User: An arginine juts from a helix of the bacterial divalent-cation tolerance protein CutA, in the site this nanobody is modelled against.

The target sequence is: MDLRWVYITVGSKEEARRIGKVLVTSKLVACVNIFDRMNSIYYWDGKLQDDTEAVLIAKTTRERLPEVFEAVKQQHGYEIPCMISLPIMEGFDPFLKWIEKEVEPG

The starting nanobody is: EVQLVESGGGLVQAGGSLRLSCAASGSIEDDDVLGWYRQAPGKQRVVVASILDPRLIYYSNSVKGRFTISRDNAKNTVYLQMNSLKPEDTAVYYCWLLDDDINPYWGQGTQVTVSS

Predicted complex (target, then binder):
């Protein structure tokens, strides 16, 4: 079992919800969690930015991850969108098994 | 309540093409997710493609590059253009819709049979 916690930033909660619906209904991720009103502070073209964005967190398997990134990239307006994953090292075993089952290819 | 009616299925030779259509009984809204699932004999129903808007499209790896999903909200219709068909594509194809309130709707299915 090789599970991934996926962190994605998007311009708004509405966009996060749209992406989340497609990811879950396409069985690419087991679930999504959406957090609104996130401050992003970073340099862009040498200028300091202070944006309000949203966070989309998804849980899936390593095997599905390339398809998740491709689906999100098609939606994102940025050429280099923030999309990263972390390994889920341990957790509540029934939940971990549920993630694997939900995204298992048919 | 939305009703979905698929059409365009049938028998086709391997390498051929089919275009599936799915007509909705009500308005298709911009934030509705539309898509196609298929179920081969003895298998579970699996996702083929889904679309919310032209920039948010998913294709399963088994059909990517061969199938194209599109939607025409003015006609309340979603399409699946299936090219380079293989015997492995033989299945019942189901149209589905997820509205903005997370209510799922399914069509009755249309048979696609690809002969070698």
């Amino acid at each position: 079992m090789d599970l991934r916690w996926v962190y994605i930033t998007v311009g708004s909660k509405e966009e996060a919800r749209r992406i989340g619906k497609v990811l879950v209904t396409s069985k690419l991720v087991a679930c999504v969690n959406i957090f609104d009103r996130m401050n992003s502070i970073y340099y862009w073209d040498g200028k300091l930015q202070d944006d309000t964005e949203a966070v989309l967190i998804a849980k899936t398997t390593r095997e599905r991850l390339p398809e998740v990134f491709e689906a999100v990239k098609q939606q994102h307006g940025y050429e280099i969108p923030c999309m990263i994953s972390l390994p889920i090292m341990e957790g509540f075993d029934p939940f971990l098994k549920w993630i694997e089952k939900e995204v298992e290819p048919g | 309540e939305v009703q979905l009616v698929e059409s365009g299925g049938g028998l086709v030779q391997a390498g051929g093409s089919l275009r599936l259509s799915c007509a909705a009984s009500g308005s298709i809204e911009d934030d509705d997710v539309l898509g196609w699932y298929r179920q081969a004999p003895g298998k579970q129903r699996v996702v083929v493609a889904s679309i919310l808007d032209p920039r948010l499209i998913y294709y399963s790896n088994s059909v990517k590059g061969r199938f194209t999903i599109s939607r025409d909200n003015a006609k309340n219709t979603v399409y699946l253009q299936m090219n380079s068909l293989k015997p492995e594509d033989t299945a019942v194809y189901y149209c589905w819709l997820l509205d903005d309130d997370i209510n799922p709707y399914w069509g009755q299915g249309t048979q696609v049979t690809v002969s070698s």

How do they meet?

Reply: That arginine, target Arg18, shares a helix with Arg17, Lys21, Val22, Thr25 and Ser26. The binder's CDR loops and some framework residues cover this stretch, and CDR2 also reaches target Glu67 and Gln75. Numbering is sequential along each chain, not an antibody scheme. All structures and outcomes here are computed, with no experimental confirmation. Each step is compared with the baseline, the best design so far.

User: Would you expect Asp53Gln to destabilise the complex?

Reply: Yes, the complex is likely destabilised. Asp53 in CDR2 forms a salt bridge with target Arg18, and the glutamine variant cannot be placed reliably. The longer side chain may fit poorly, or the charge may matter in this baseline. Asp53 stays.

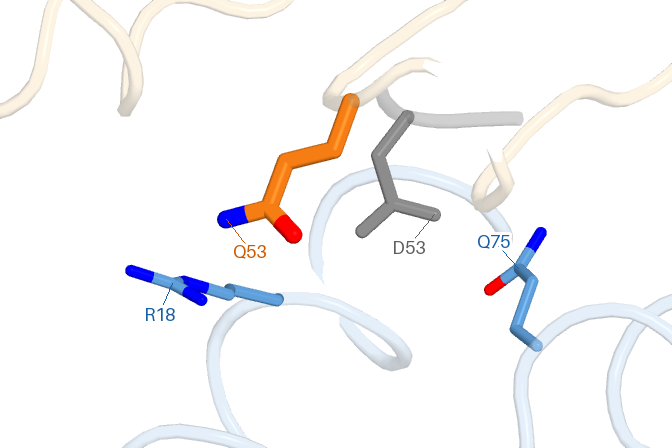
Asp53Gln near target Arg18 and Gln75, with the old side chain gray, the new one orange and target residues blue. Each close-up shows one of several predicted models, with close polar atoms joined by dashes; some don't hold up in repeat predictions, and the text doesn't count them.

User: What would you expect from Ser50Thr?

Reply: Expect stronger binding, probably. At this CDR2 position, both side chains hydrogen-bond to target Ser26. Threonine adds a methyl group, which may fill a little space or steady the hydroxyl. Thr50 joins the baseline.

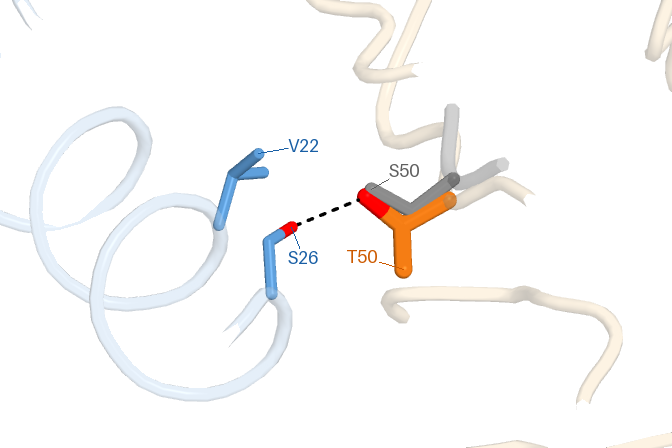
Ser50Thr beside target Val22 and Ser26.

User: With Leu56Ser, would the binder hold on more firmly?

Reply: No, far less firmly, the prediction says. Leu56 in CDR2 nestles among target Arg18, Ile19, Val22 and Gln75, with a backbone hydrogen bond to Gln75. Serine yields no dependable pose, plausibly because a small polar group leaves that partly greasy patch uncovered.

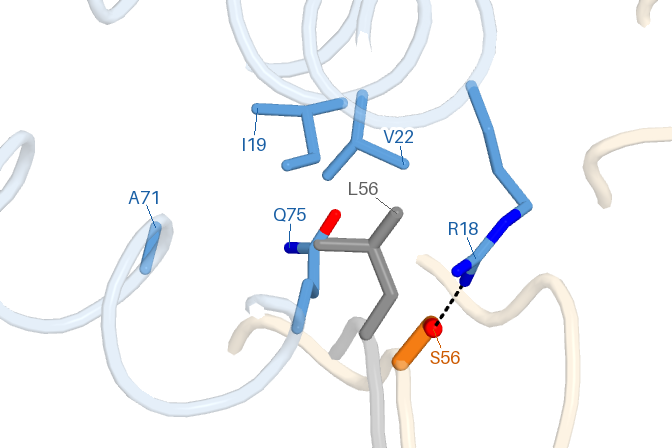
Leu56Ser among target Arg18, Ile19, Val22 and Gln75.

User: If the binder carried Tyr58Glu, would binding get stronger?

Reply: No, it is predicted to weaken. Tyr58 in CDR2 lies against target Ser26, Leu28 and Glu67 and hydrogen-bonds to Glu67. Glutamate still meets target Ser26 and Leu28 and picks up Ala71, but loses Glu67. An acid probably makes a poor partner for another acid, whereas tyrosine can donate a hydrogen bond.

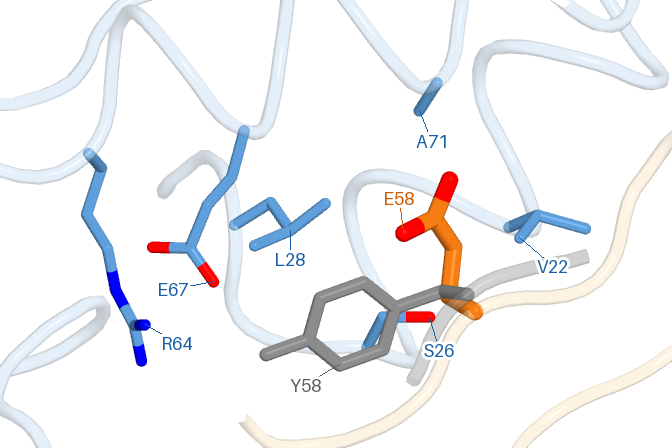
Tyr58Glu with target Ser26, Leu28, Glu67 and Ala71.

User: Say what Thr50Tyr does to the interaction.

Reply: It greatly loosens the modelled interaction. Thr50 hydrogen-bonds to target Ser26, while the tyrosine variant has no convincing placement. Tyrosine also has a hydroxyl, but at the end of a ring that is probably too large here.

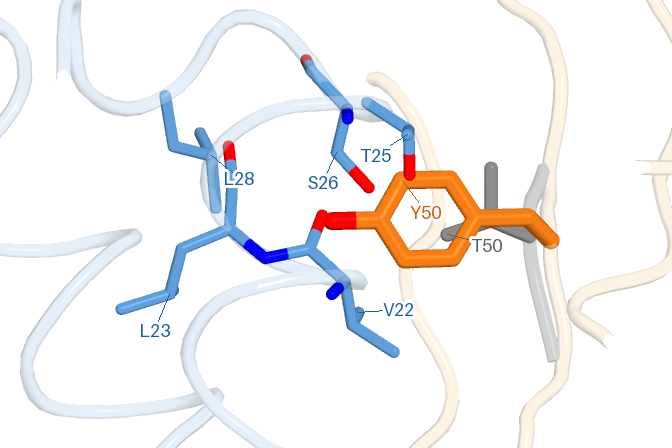
Thr50Tyr laid onto the earlier design's pose, near target Val22, Thr25 and Ser26.

User: Does Val33Gly help or hurt?

Reply: It hurts predicted binding badly. Valine in CDR1 rests on target Lys21 and Val22, and with glycine the binding mode becomes uncertain. Removing the side chain may leave a hydrophobic gap and slacken the loop.

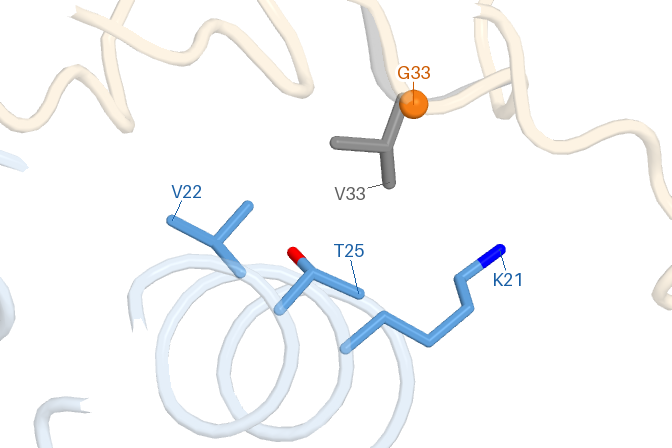
Val33Gly overlaid on the earlier pose, with target Lys21, Val22 and Thr25.

User: Would you expect Tyr58Pro to destabilise the complex?

Reply: Yes, it is likely destabilised severely, and no trustworthy pose emerges. Proline offers neither the aromatic surface that covers target Ser26 and Leu28 nor a hydroxyl for target Glu67. It may also distort the CDR2 backbone.

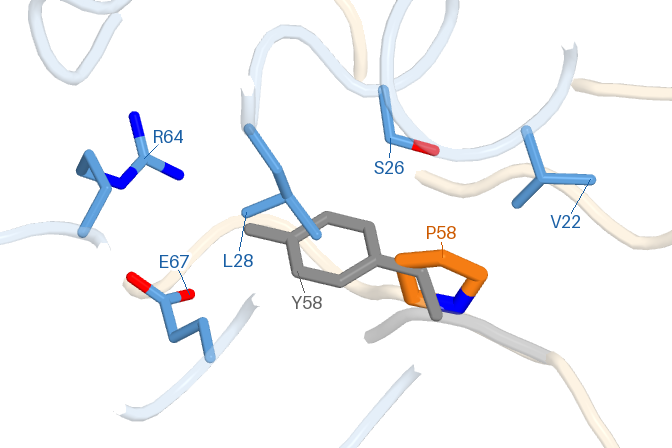
Tyr58Pro facing target Ser26, Leu28 and Glu67.

User: What would you expect if Asp31Tyr were applied?

Reply: Expect much weaker binding. In this baseline, Asp31 in CDR1 makes a backbone hydrogen bond to target Lys21, and the variant cannot be positioned with confidence. A backbone bond does not explain a side-chain preference, though the bulky ring might disturb the loop.

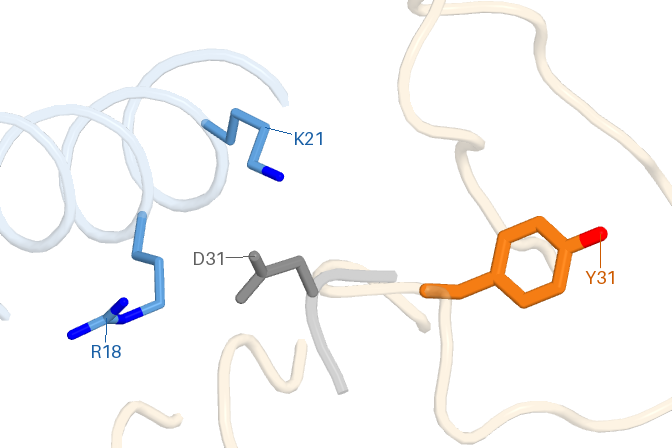
Asp31Tyr superimposed on the earlier pose, beside target Arg18 and Lys21.

User: Would Ile57Pro make the binder hold on more firmly?

Reply: No, its expected hold is far weaker. Ile57 only grazes target Gln74, yet proline leaves the pose unresolved. The likelier cause is structural: proline restricts the backbone and lacks an amide hydrogen, so it could displace binder neighbours Leu56 and Tyr58.

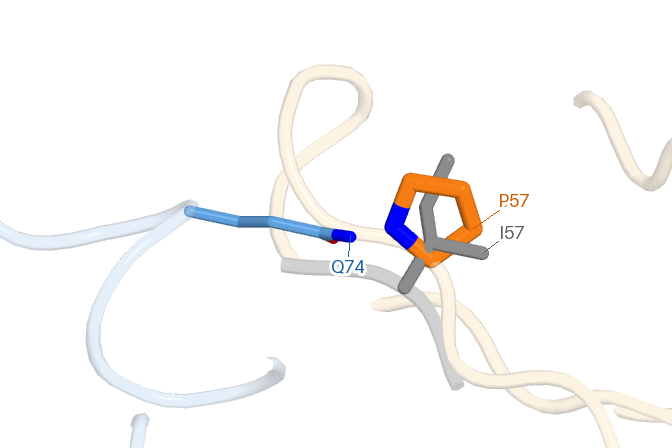
Ile57Pro laid onto the earlier pose, near target Gln74.

User: If the binder carried Val33Ala and Thr50Phe together, would binding get stronger?

Reply: No, it is predicted to weaken sharply. Val33 contacts target Lys21 and Val22, and Thr50 bonds to target Ser26, but the double variant finds no reliable arrangement. One swap trims a hydrophobic side chain and the other trades a hydroxyl for a large ring. Either or both could be responsible.

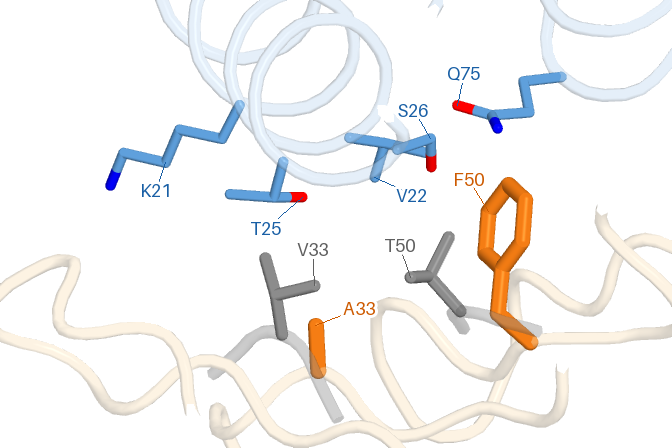
Val33Ala and Thr50Phe with target Lys21, Val22, Thr25 and Ser26.

User: Say what Tyr59Asn does to the interaction.

Reply: Nothing notable; the predicted interaction holds. Tyr59 in CDR2 only brushes target Glu67, and asparagine makes no lasting contact, so there seems little to lose. The baseline keeps tyrosine.

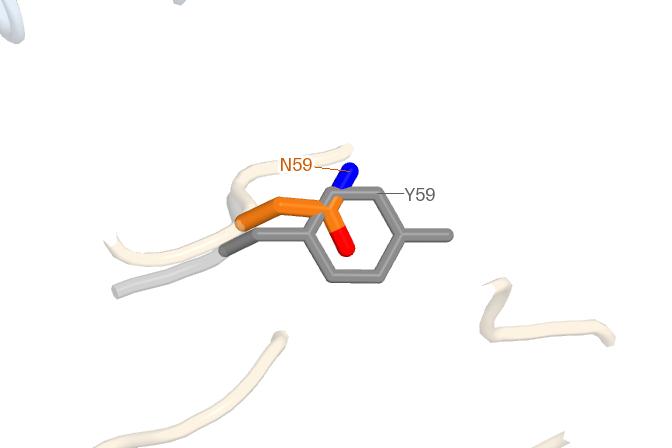
Tyr59Asn, with no target residue close enough to be drawn.

User: Does Asp31Gly help or hurt?

Reply: Neither, in the prediction. Glycine keeps the backbone hydrogen bond to target Lys21, which needs no binder side chain. This suggests that tyrosine's problem here is its bulk more than the missing charge. The swap is not carried forward.

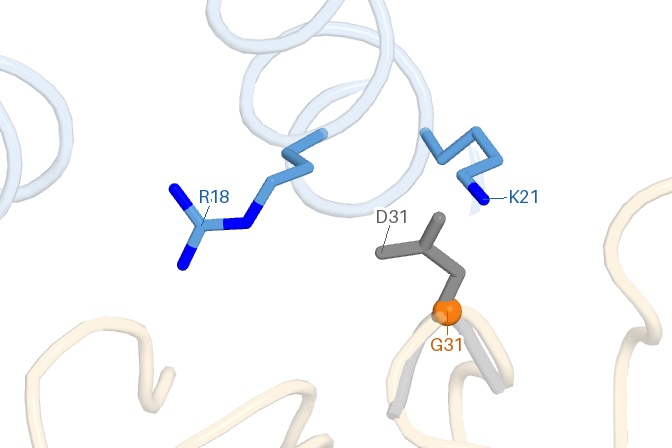
Asp31Gly beside target Arg18 and Lys21.

User: Would you expect Asp53Ser to destabilise the complex?

Reply: No, the complex is likely stabilised. In this baseline Asp53 no longer pairs with target Arg18 and only skims target Gln75, as does serine, so the contacts don't explain the gain. Given the glutamine result, a short side chain may suit this loop. Ser53 joins Thr50 in the baseline.

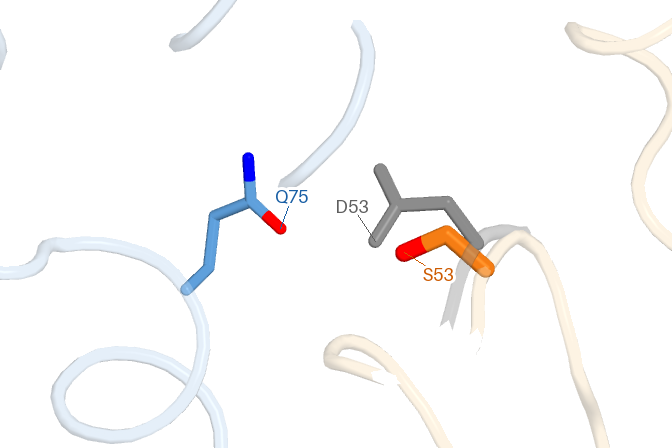
Asp53Ser near target Gln75.

User: What would you expect from Trp96Thr with Asp100Trp?

Reply: Expect far weaker binding. In CDR3, Trp96 leans on target Thr25, while Asp100 forms salt bridges with target Arg17 and Lys21 and a backbone hydrogen bond to Arg17. The variant has no credible pose. Losing the ring or the acid could each be costly, and this step cannot separate them.

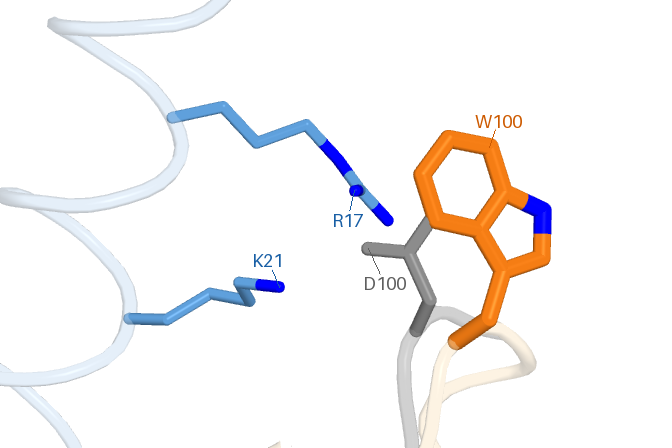
Asp100Trp overlaid on the earlier pose, with target Arg17 and Lys21.

User: With Thr50Ser, would the binder hold on more firmly?

Reply: No, less firmly, as modelled. Both residues hydrogen-bond to target Ser26, but in this baseline threonine also presses against it, and serine loses that contact. This supports the idea that the methyl group improves the fit. Thr50 stays.

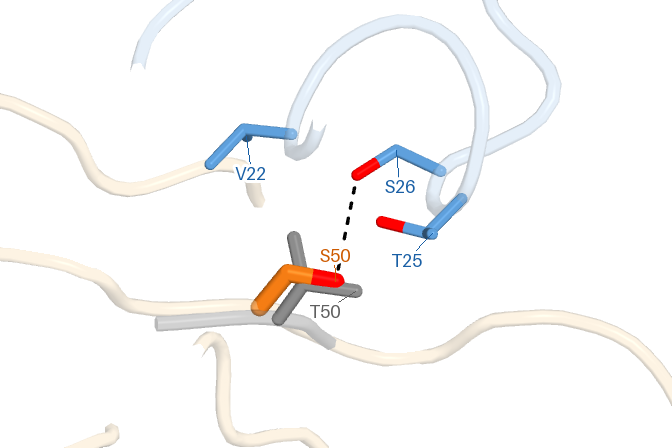
Thr50Ser next to target Val22, Thr25 and Ser26.

User: If the binder carried Asp31Glu and Pro104Met, would binding get stronger?

Reply: Yes, it is predicted to strengthen. Glu31 keeps aspartate's contact with target Arg18 and backbone bond to target Lys21, and adds a salt bridge to Arg18. Position 104 in CDR3 has no consistent target contact either way. Elsewhere, binder Tyr58 settles against target Glu67 and binder Leu98 against target Lys21, while Thr50 keeps only its hydrogen bond to target Ser26. Glutamate's longer reach is a plausible cause, but neither swap is tested alone. Both enter the baseline.

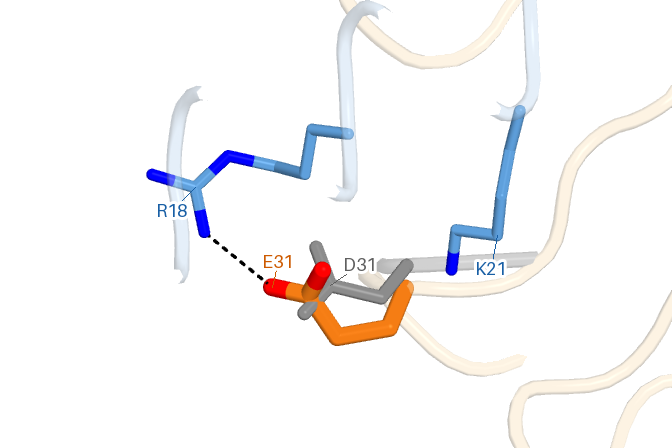
Asp31Glu with target Arg18 and Lys21.

User: Say what Ser53Arg plus Leu56Trp does to the interaction.

Reply: The pair greatly loosens the predicted interaction. Position 53 trades a glancing contact with target Gln75 for one with target Arg18. Trp56 keeps target Val22 and Gln75 but loses Arg18 and Ile19. Binder Glu31 also parts from target Arg18, and binder Tyr58 no longer rests against target Glu67, although binder Tyr37 gains contact with target Lys27. An oversized ring, repulsion between arginines, or both may be to blame.

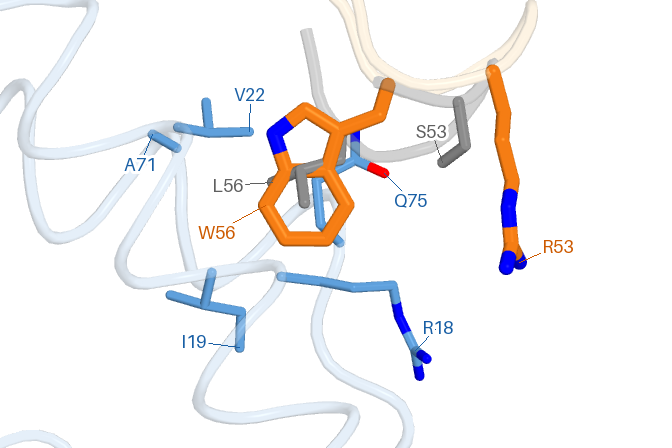
Ser53Arg and Leu56Trp among target Arg18, Ile19, Val22 and Gln75.

User: Does Thr50Trp help or hurt?

Reply: It hurts computed binding heavily. Threonine hydrogen-bonds to target Ser26, whereas tryptophan gives no well-defined complex. As with tyrosine, the ring probably has too little room. The baseline stands.

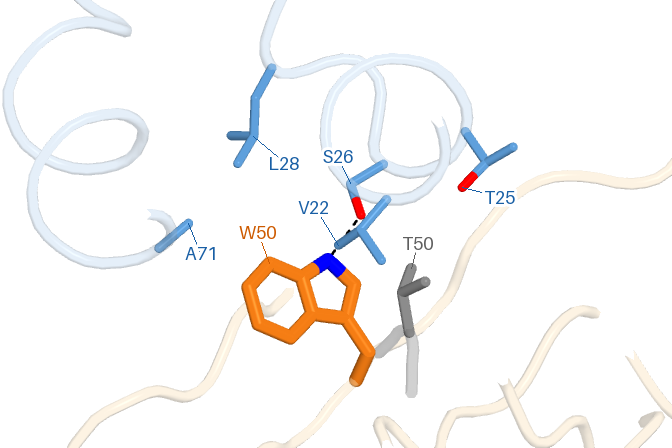
Thr50Trp near target Val22, Thr25, Ser26 and Leu28.

User: Which design comes out best?

Reply: The one carrying Asp31Glu, Ser50Thr, Asp53Ser and Pro104Met. It is predicted to bind far better than the start, with moderate confidence in the modelled interface.

Its sequence is: EVQLVESGGGLVQAGGSLRLSCAASGSIEDEDVLGWYRQAPGKQRVVVATILSPRLIYYSNSVKGRFTISRDNAKNTVYLQMNSLKPEDTAVYYCWLLDDDINMYWGQGTQVTVSS

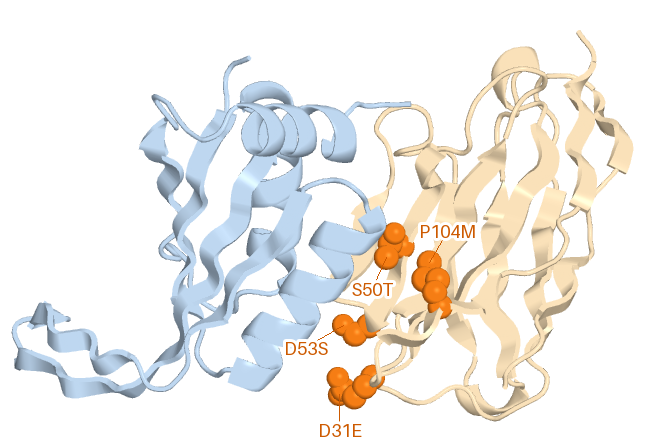
The final complex, with the target pale blue, the binder pale orange and side chains that differ from the start as orange spheres.

User: So what does this target want from a binder?

Reply: The predictions favor a snug hydrophobic centre around target Val22, supplied by binder Val33, Leu52 and Leu56. Beside it, binder position 50 does best with a small hydroxyl-bearing side chain for target Ser26, threonine ahead of serine. Binder Tyr58 covers target Ser26 and Leu28 and, in the final model, hydrogen-bonds to target Arg64 and Glu67.

The favored design meets the target's basic residues with acids, Glu31 for Arg18 and Asp100 for Arg17 and Lys21, and sets Trp96 against target Thr25. Support for these choices comes only from paired swaps, and glycine does as well as aspartate at 31. Binder position 53 favors serine, while 59 appears to contribute little.

The predictions argue against aromatic rings at binder positions 31 and 50, shrinking Val33 or Leu56, an acid at 58, and proline at 57 or 58. Arg53 combined with Trp56 also fares badly. Overall, they favor side chains matched closely in size and chemistry to the target's helical face.